# An antibody Fv against elongation factor 1-beta

The binder covered a largely acidic surface of elongation factor 1-beta, made up of a helix, the loop and strand after it, and neighbouring loops. All structures and binding outcomes here were computed, with nothing measured experimentally.

Target sequence: MGMVAMTYKLNPNSEVEDINAESIAEAVKSLASDSYDIQAVDVKPLAFGLKFVQVHVVMSDKEGGLSDAFEEKMSLIHGVGEIEVLSMGLL

Starting Fv: VH: EVQLVESGGGLVQPKGSLKLSCAASGFILRHFNMNWVRQAPGKGLEWVARILMKYRNYVTYYADSVKDRFTISRDDSQSMLYLQMNNLKTEDTAMYYCVRMSPGYWGQGTSVTVSS VL: DIQMTQSPASLSASVGETVTITCRASGNIDNALAWFQQKQGKSPQLLVYNGNNLADGVPSRFSGSGSGTQYSLKINSLQPEDFGSYYCQHFYKTPYTFGGGTKLEIK

The two are predicted to dock like this:
């Protein structure tokens, strides 16, 4: 069974005022489904009071593209800017 | 402010080639997946191609209708997205849009007409 | 490949009415679905993403719903500026197919 563990860093969108990292974290948790097993969502300090959201998720690698769809879902959340892939591992 | 500006469209004969460009500004292109979408005159929207961001090794995907004829590419240092279109057919006639899906940024489009 | 069946293809309605447009996916798309509005001569604009989330600046009279393979866009209290074409698109796995579109005409 091909499972992939992904860790993402969700940077705040510089074009959005008053970004609420905790709201972003909650929106990410709501993306959980049979396709996406969200293991952790953490709000972490960045700089000057800014925060980012770190996401750890497990998904199937069978067809390739579930991570692509998940990244697009996260990128559409209000306040999410640049998404960095911090790690990717086969399970 | 995010902006996407397409260029390079025009009139071309069947079996000809054309290269479309999309100038991206207001964001760091290398961190975003990008798409081309087209719309034939009076018709609906058709997804054409996708190229993943640098962290996803720039993997590319194509619609079957354009596979092996079109090549999506990018130059992150110049903030440019491209679509090389070879062996053009009349059914490729469309407005071509450069798209960053998050949060749904579309350019204004560049028109391609393939006609003898 | 996942196909999107959008209905109706065209729709006439009066200002103040409520309309619903539907999209059916040929396989599960897990809320990886967006709705776009395209006014004549313009680029599409995002209305709804991830199935039921309203994009920034979109009036609250628009709403998305659904799950799995069945999705709907509802427009309450239709306004003159709402006429145009509407498209769904999934982004679950490539190809990222669109529905065939719905042309909304105001009576």
């Amino acid at each position: 069974m091909g499972m992939v563990a992904m860790t993402y860093k969700l940077n705040p969108n510089s074009e959005v005022e008053d970004i609420n990292a905790e709201s972003i974290a909650e929106a990410v948790k709501s993306l959980a489904s049979d396709s996406y097993d969200i293991q952790a969502v953490d709000v972490k300090p960045l700089a000057f009071g800014l925060k980012f959201v770190q996401v750890h998720v497990v998904m199937s690698d069978k067809e390739g593209g579930l991570s692509d769809a998940f990244e697009e879902k996260m990128s559409l959340i209000h306040g999410v800017g640049e998404i960095e892939v911090l790690s990717m591992g086969l399970l | 402010e995010v902006q996407l500006v397409e260029s390079g469209g025009g009139l071309v004969q069947p079996k000809g080639s054309l290269k479309l460009s999309c100038a991206a500004s207001g964001f760091i292109l290398r961190h975003f997946n990008m798409n081309w979408v087209r719309q034939a005159p009076g018709k609906g929207l058709e997804w054409v191609a996708r190229i993943l961001m640098k962290y996803r090794n720039y993997v590319t995907y194509y619609a079957d209708s354009v596979k092996d004829r079109f090549t999506i590419s990018r130059d992150d240092s110049q903030s440019m997205l491209y679509l090389q279109m070879n062996n053009l057919k009349t059914e490729d006639t469309a407005m071509y849009y450069c798209v960053r899906m998050s949060p749904g940024y579309w350019g204004q489009g560049t028109s391609v007409t393939v006609s003898s | 490949d996942i196909q999107m069946t959008q209905s109706p293809a065209s729709l006439s309605a009066s200002v103040g009415e409520t309309v619903t447009i539907t999209c059916r996916a040929s396989g599960n798309i897990d809320n990886a679905l967006a709705w776009f509005q395209q006014k004549q001569g313009k680029s599409p604009q995002l209305l709804v993403y991830n199935g039921n989330n309203l994009a920034d600046g979109v009036p609250s009279r628009f709403s998305g719903s659904g799950s799995g393979t069945q999705y709907s866009l509802k427009i309450n209290s239709l306004q003159p500026e709402d006429f145009g074409s509407y498209y769904c698109q999934h982004f679950y796995k490539t190809p990222y197919t669109f529905g065939g579109g719905t042309k909304l005409e105001i009576k």

Binder residues carry HC (heavy chain) or LC (light chain), and unlabelled residues belong to the target. Numbering runs sequentially along each chain, without an antibody scheme. The reference is the best design so far, initially the starting Fv.

## Trial 1: HC Arg56Lys

HC Arg56, in CDR-H2, formed a salt bridge with Glu71. Against the reference, the lysine variant's predicted binding was judged better, and it became the new reference. Lysine paired with both Asp68 and Glu71, suggesting that its compact charged tip fitted this acidic stretch better.

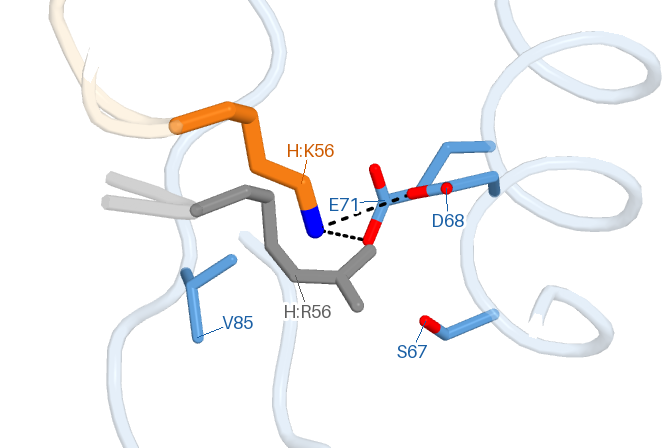
HC Arg56Lys beside Asp68 and Glu71, with the old side chain gray, the new one orange and target residues blue. Throughout, dashed lines are the polar contacts of just the one model drawn; the text follows the consensus of the predictions, so the two can differ.

## Trial 2: LC Phe91His, Tyr92Leu and Lys93Ser

In CDR-L3, LC Phe91 rested against Glu72, Lys73 and Leu76. LC Tyr92 touched Leu66 and hydrogen-bonded to Glu63, while LC Lys93 grazed Gly64.

The variant was predicted to bind far less strongly and was discarded. No reliable complex emerged. Losing aromatic packing was a plausible cause, though the substitutions were not separated.

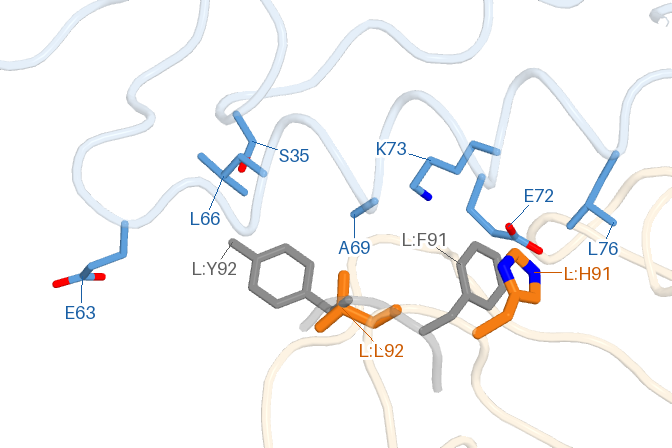
LC Phe91His and Tyr92Leu near Leu66, Glu72, Lys73 and Leu76.

## Trial 3: HC Pro103His and LC Thr94Tyr

HC Pro103, in CDR-H3, only brushed Leu76, and LC Thr94, in CDR-L3, had no lasting target contact. Together, the substitutions appeared to improve predicted binding greatly, and both were kept.

The histidine lay against Leu76 and hydrogen-bonded to the backbone of Ser75 and Val80. The tyrosine packed against Asp68 and hydrogen-bonded to it. Larger polar rings probably reached partners the old residues could not, but their separate contributions remained unknown.

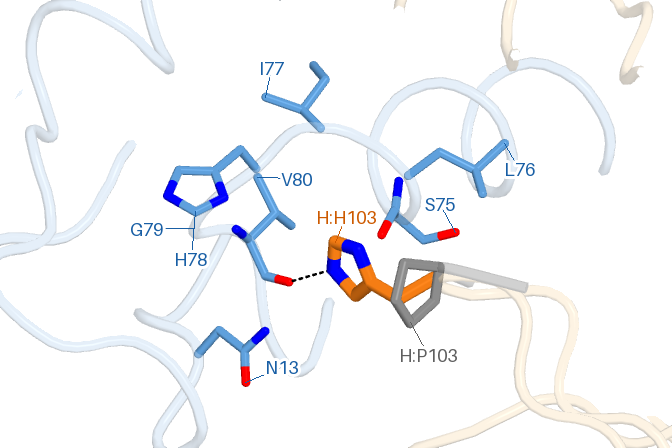
HC Pro103His beside Ser75, Leu76 and Val80.

## Trial 4: LC Asn31Leu, Asp56Asn and Phe91Met

LC Asn31 grazed Lys73, LC Asp56 hydrogen-bonded to His78, and LC Phe91 leaned on Glu72, Lys73 and Leu76. Under these substitutions, predicted affinity fell sharply, so the reference stood.

The leucine still only grazed Lys73, the asparagine touched His78 without the hydrogen bond, and the methionine made only glancing contacts. Looser packing or the lost bond could have been responsible.

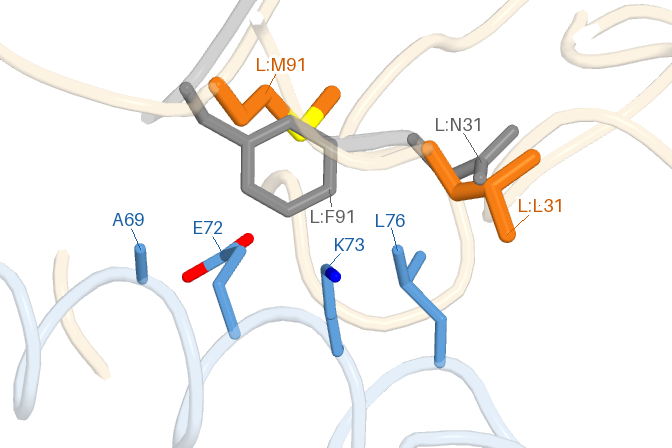
LC Phe91Met and Asn31Leu near Ala69, Glu72, Lys73 and Leu76.

## Trial 5: HC Lys56Arg with LC Ala32Tyr and Asn50Asp

HC Lys56 paired with Asp68 and Glu71 and hydrogen-bonded to Ser67. LC Ala32 skimmed Lys73, while LC Asn50, in CDR-L2, lay against that lysine and hydrogen-bonded to its backbone.

Computed binding was judged far worse, and the variant was dropped. It had no dependable pose. Arginine had been accommodated earlier, so suspicion fell on the LC substitutions: tyrosine added bulk, and aspartate cannot donate a side-chain hydrogen bond.

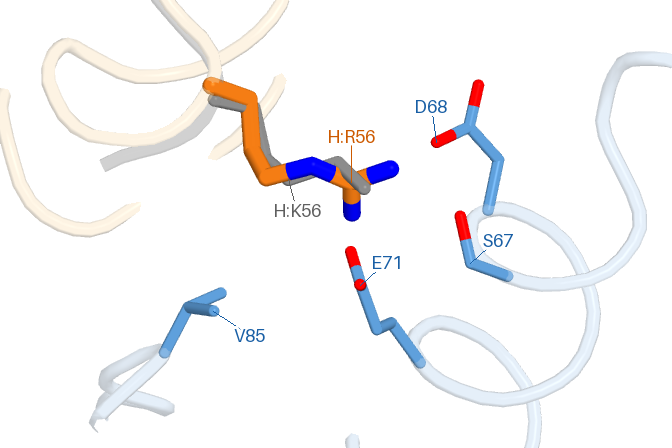
HC Lys56Arg near Ser67, Asp68 and Glu71, with the variant overlaid on the earlier design's pose.

## Trial 6: HC Gly26His

HC Gly26, in CDR-H1, had marginal contact with Glu15. The variant was predicted to bind about as strongly as the reference, which was retained. Histidine made equally faint contact, suggesting a peripheral position.

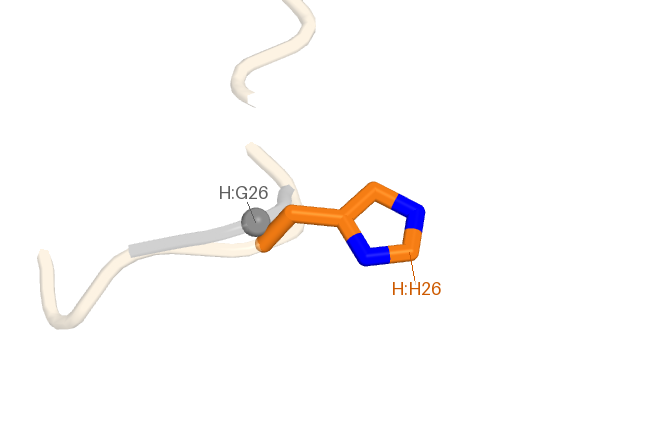
HC Gly26His, with no target residue near enough to be drawn.

## Trial 7: HC His103Trp and LC Asp30Leu

HC His103 hydrogen-bonded to the backbone of Ser75 and Val80. LC Asp30, in CDR-L1, hydrogen-bonded to Ser33 and held Lys73 through a salt bridge and a backbone hydrogen bond.

The pair appeared to impair predicted binding severely and was rejected. No convincing pose was found. Tryptophan may have crowded the loop, and leucine could not pair with Lys73, so either might have contributed.

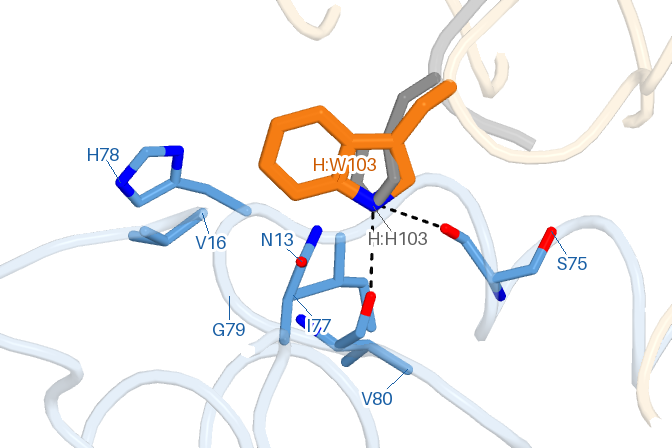
HC His103Trp near Ser75, Ile77, Gly79 and Val80.

## Trial 8: HC Phe27Asp, Leu52His and Tyr55Leu

HC Phe27 brushed Glu15. In CDR-H2, HC Leu52 brushed Asp68 and HC Tyr55 rested on Glu84. Under these substitutions, predicted affinity moved upward, and all were carried forward.

The aspartate had no stable contact, the histidine still only brushed Asp68, and the leucine settled against Glu82. HC Ile28 now met Glu15, and HC His103 shifted its hydrogen bonds to the backbone of Ile77 and Gly79. These rearrangements did not clearly explain the gain.

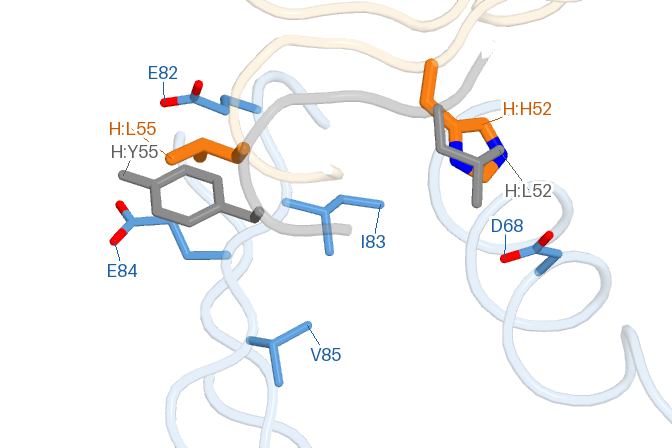
HC Tyr55Leu and Leu52His near Asp68, Glu82 and Glu84.

## Trial 9: HC His52Leu and His103Lys

HC His52 lay loosely beside Asp68, and HC His103 bonded to the backbone of Ile77 and Gly79. The variant's predicted binding was judged much worse than that of the reference, which stayed.

The leucine remained marginal, while the lysine kept only the Ile77 bond. HC packing against Glu15 and Gly81 was also lost. A flexible lysine may have anchored the loop less well than a ring, although its effect was not isolated.

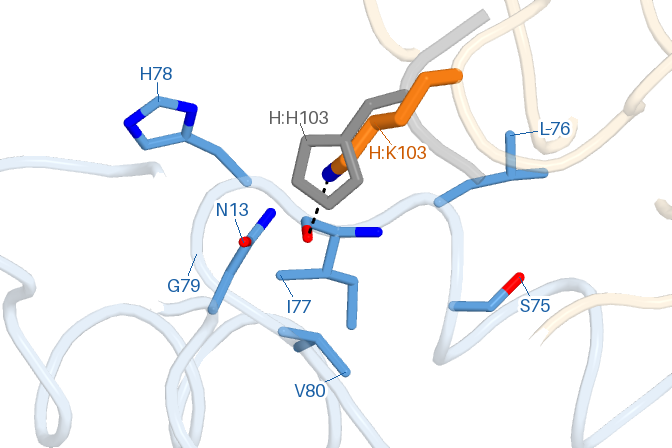
HC His103Lys beside Ile77 and Gly79.

## Trial 10: LC Asp30Asn

LC Asp30 hydrogen-bonded to Ser33 and Ser35, and held Lys73 by a salt bridge and a backbone hydrogen bond. The variant was predicted to bind much less strongly and was set aside.

Asparagine preserved the hydrogen bonds but lost the salt bridge. Because its shape is nearly the same, this pointed to the negative charge itself.

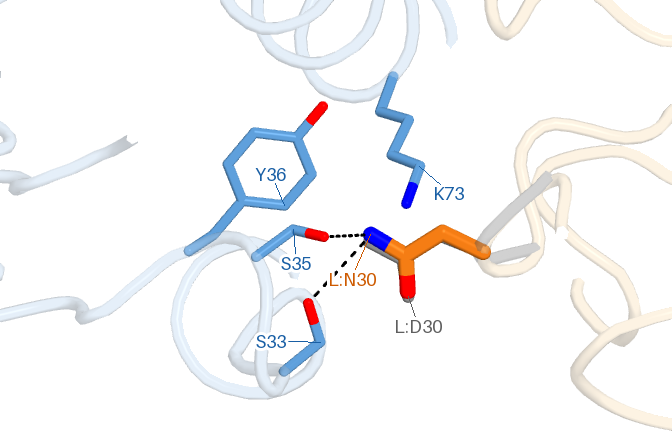
LC Asp30Asn beside Ser33, Ser35 and Lys73.

## Trial 11: LC Asn50Met

LC Asn50 touched Lys73 and hydrogen-bonded to its backbone. Methionine appeared to weaken modelled binding greatly and was not kept.

It packed against Lys73 and Leu76, but the hydrogen bond vanished, as did HC packing on Glu15 and Gly81. Added hydrophobic contact apparently could not replace the polar bond.

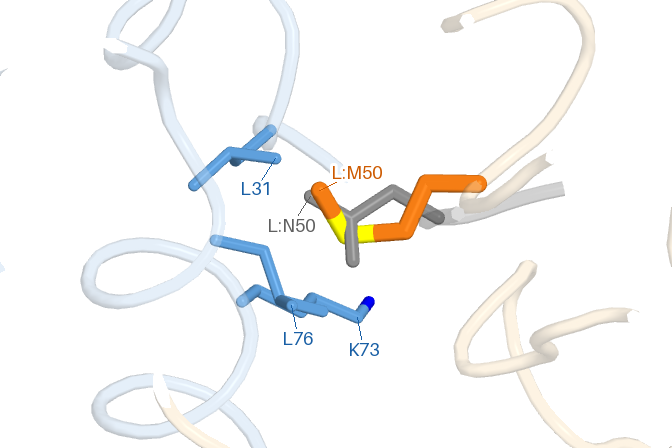
LC Asn50Met beside Lys73 and Leu76.

## Trial 12: LC Asn50Glu

The same LC Asn50, with its bond to the Lys73 backbone, was changed to glutamate. Predicted affinity dropped steeply, leaving the reference unchanged.

Glutamate touched Lys73 but formed neither a salt bridge nor the backbone bond. Like aspartate and methionine, it lacks a side-chain donor for a backbone carbonyl, which was probably what this position needed.

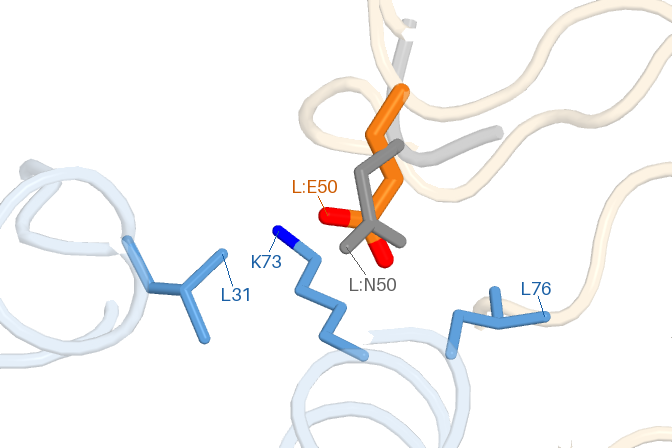
LC Asn50Glu beside Lys73 and Leu76.

## Trial 13: HC Phe32Ser and Tyr105Phe

HC Phe32, in CDR-H1, covered Gly81, and HC Tyr105, in CDR-H3, grazed Glu15. Computed binding was judged far worse, and neither substitution was retained.

Both new residues lacked steady target contacts, and the salt bridge from HC Arg100 to Glu15 disappeared. Glycine leaves backbone exposed for a ring to cover, so losing HC Phe32 may have mattered, as may losing the tyrosine hydroxyl.

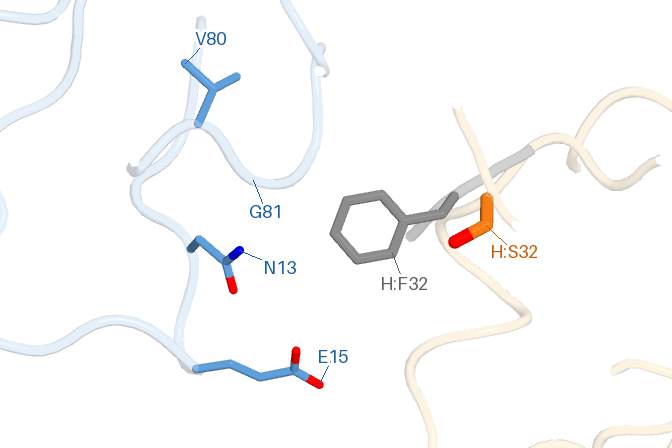
HC Phe32Ser near Glu15 and Gly81.

## Trial 14: HC His31Arg and LC Asp30Tyr

HC His31 packed against Glu82 and hydrogen-bonded to it, while LC Asp30 engaged Ser33, Ser35 and Lys73. The variant was predicted to bind far less strongly and was discarded.

Its pose could not be modelled reliably. Removing the charge at LC position 30 had been costly on its own, so the arginine's effect remained unknown.

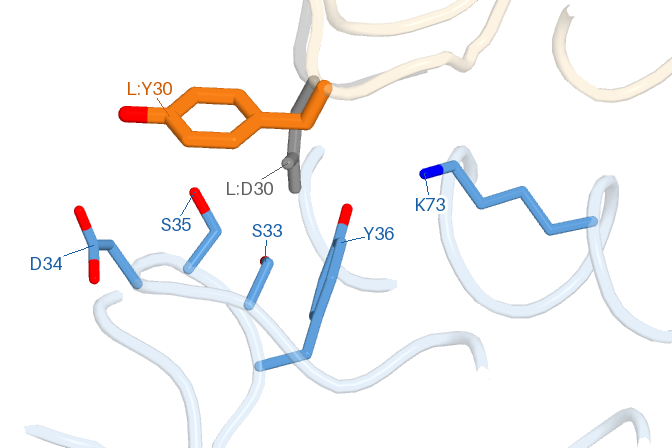
LC Asp30Tyr near Ser33, Ser35 and Lys73.

## Trial 15: HC His52Asn and Met101Tyr

HC His52 skimmed Asp68, and HC Met101, in CDR-H3, lay against Glu72. The pair appeared to impair predicted binding greatly, so the reference stood.

The asparagine gained a hydrogen bond to Asp68, but the tyrosine only grazed Glu72 and Leu76, and HC packing on Glu15 and Gly81 was lost. A rigid ring may have fitted worse than pliable methionine, though neither substitution was tested alone.

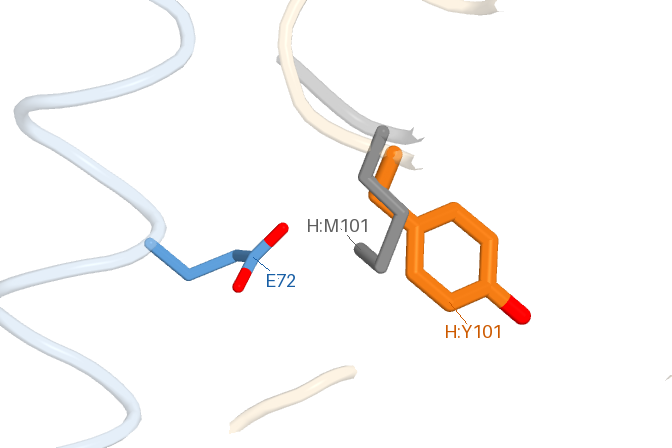
HC Met101Tyr beside Glu72.

## The final design and what the predictions favor

The best design came from trial 8. It carried HC Phe27Asp, Leu52His, Tyr55Leu, Arg56Lys and Pro103His, with LC Thr94Tyr. Its interface was modelled confidently, and its predicted binding was far better than that of the starting Fv.

Final Fv: VH: EVQLVESGGGLVQPKGSLKLSCAASGDILRHFNMNWVRQAPGKGLEWVARIHMKLKNYVTYYADSVKDRFTISRDDSQSMLYLQMNNLKTEDTAMYYCVRMSHGYWGQGTSVTVSS VL: DIQMTQSPASLSASVGETVTITCRASGNIDNALAWFQQKQGKSPQLLVYNGNNLADGVPSRFSGSGSGTQYSLKINSLQPEDFGSYYCQHFYKYPYTFGGGTKLEIK

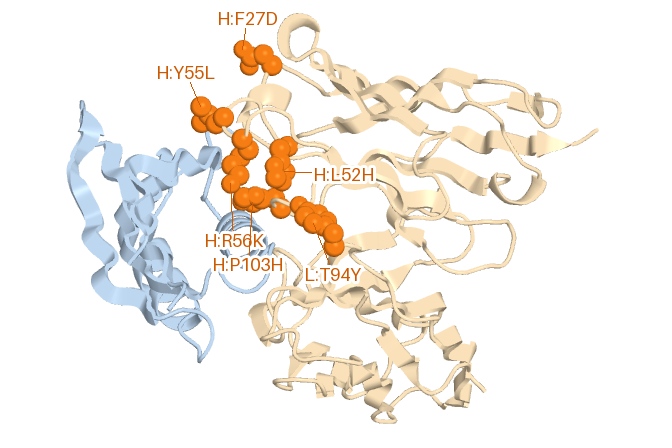
The final complex, with the target pale blue, the binder pale orange and side chains that differ from the start as orange spheres.

Single substitutions gave the clearest lessons. Around Lys73, the predictions favored a negative charge at LC Asp30 and a short hydrogen-bonding amide at LC Asn50. Facing Asp68 and Glu71, they favored HC Lys56 over arginine. HC Arg50 and HC Arg100 also supplied positive charges, opposite Glu72 and Glu15, but were never varied.

Combined substitutions gave more tentative support to polar rings: HC His103 against the backbone around Ile77 and Gly79, and LC Tyr94 against Asp68. They also favored keeping aromatic packing from LC Phe91, LC Tyr92 and HC Phe32, and a flexible HC Met101 against Glu72.

The changes to avoid, on these predictions, were neutralizing LC Asp30, replacing LC Asn50 with a hydrophobic or acidic residue, and probably giving up HC His103 or the rings that packed against this surface.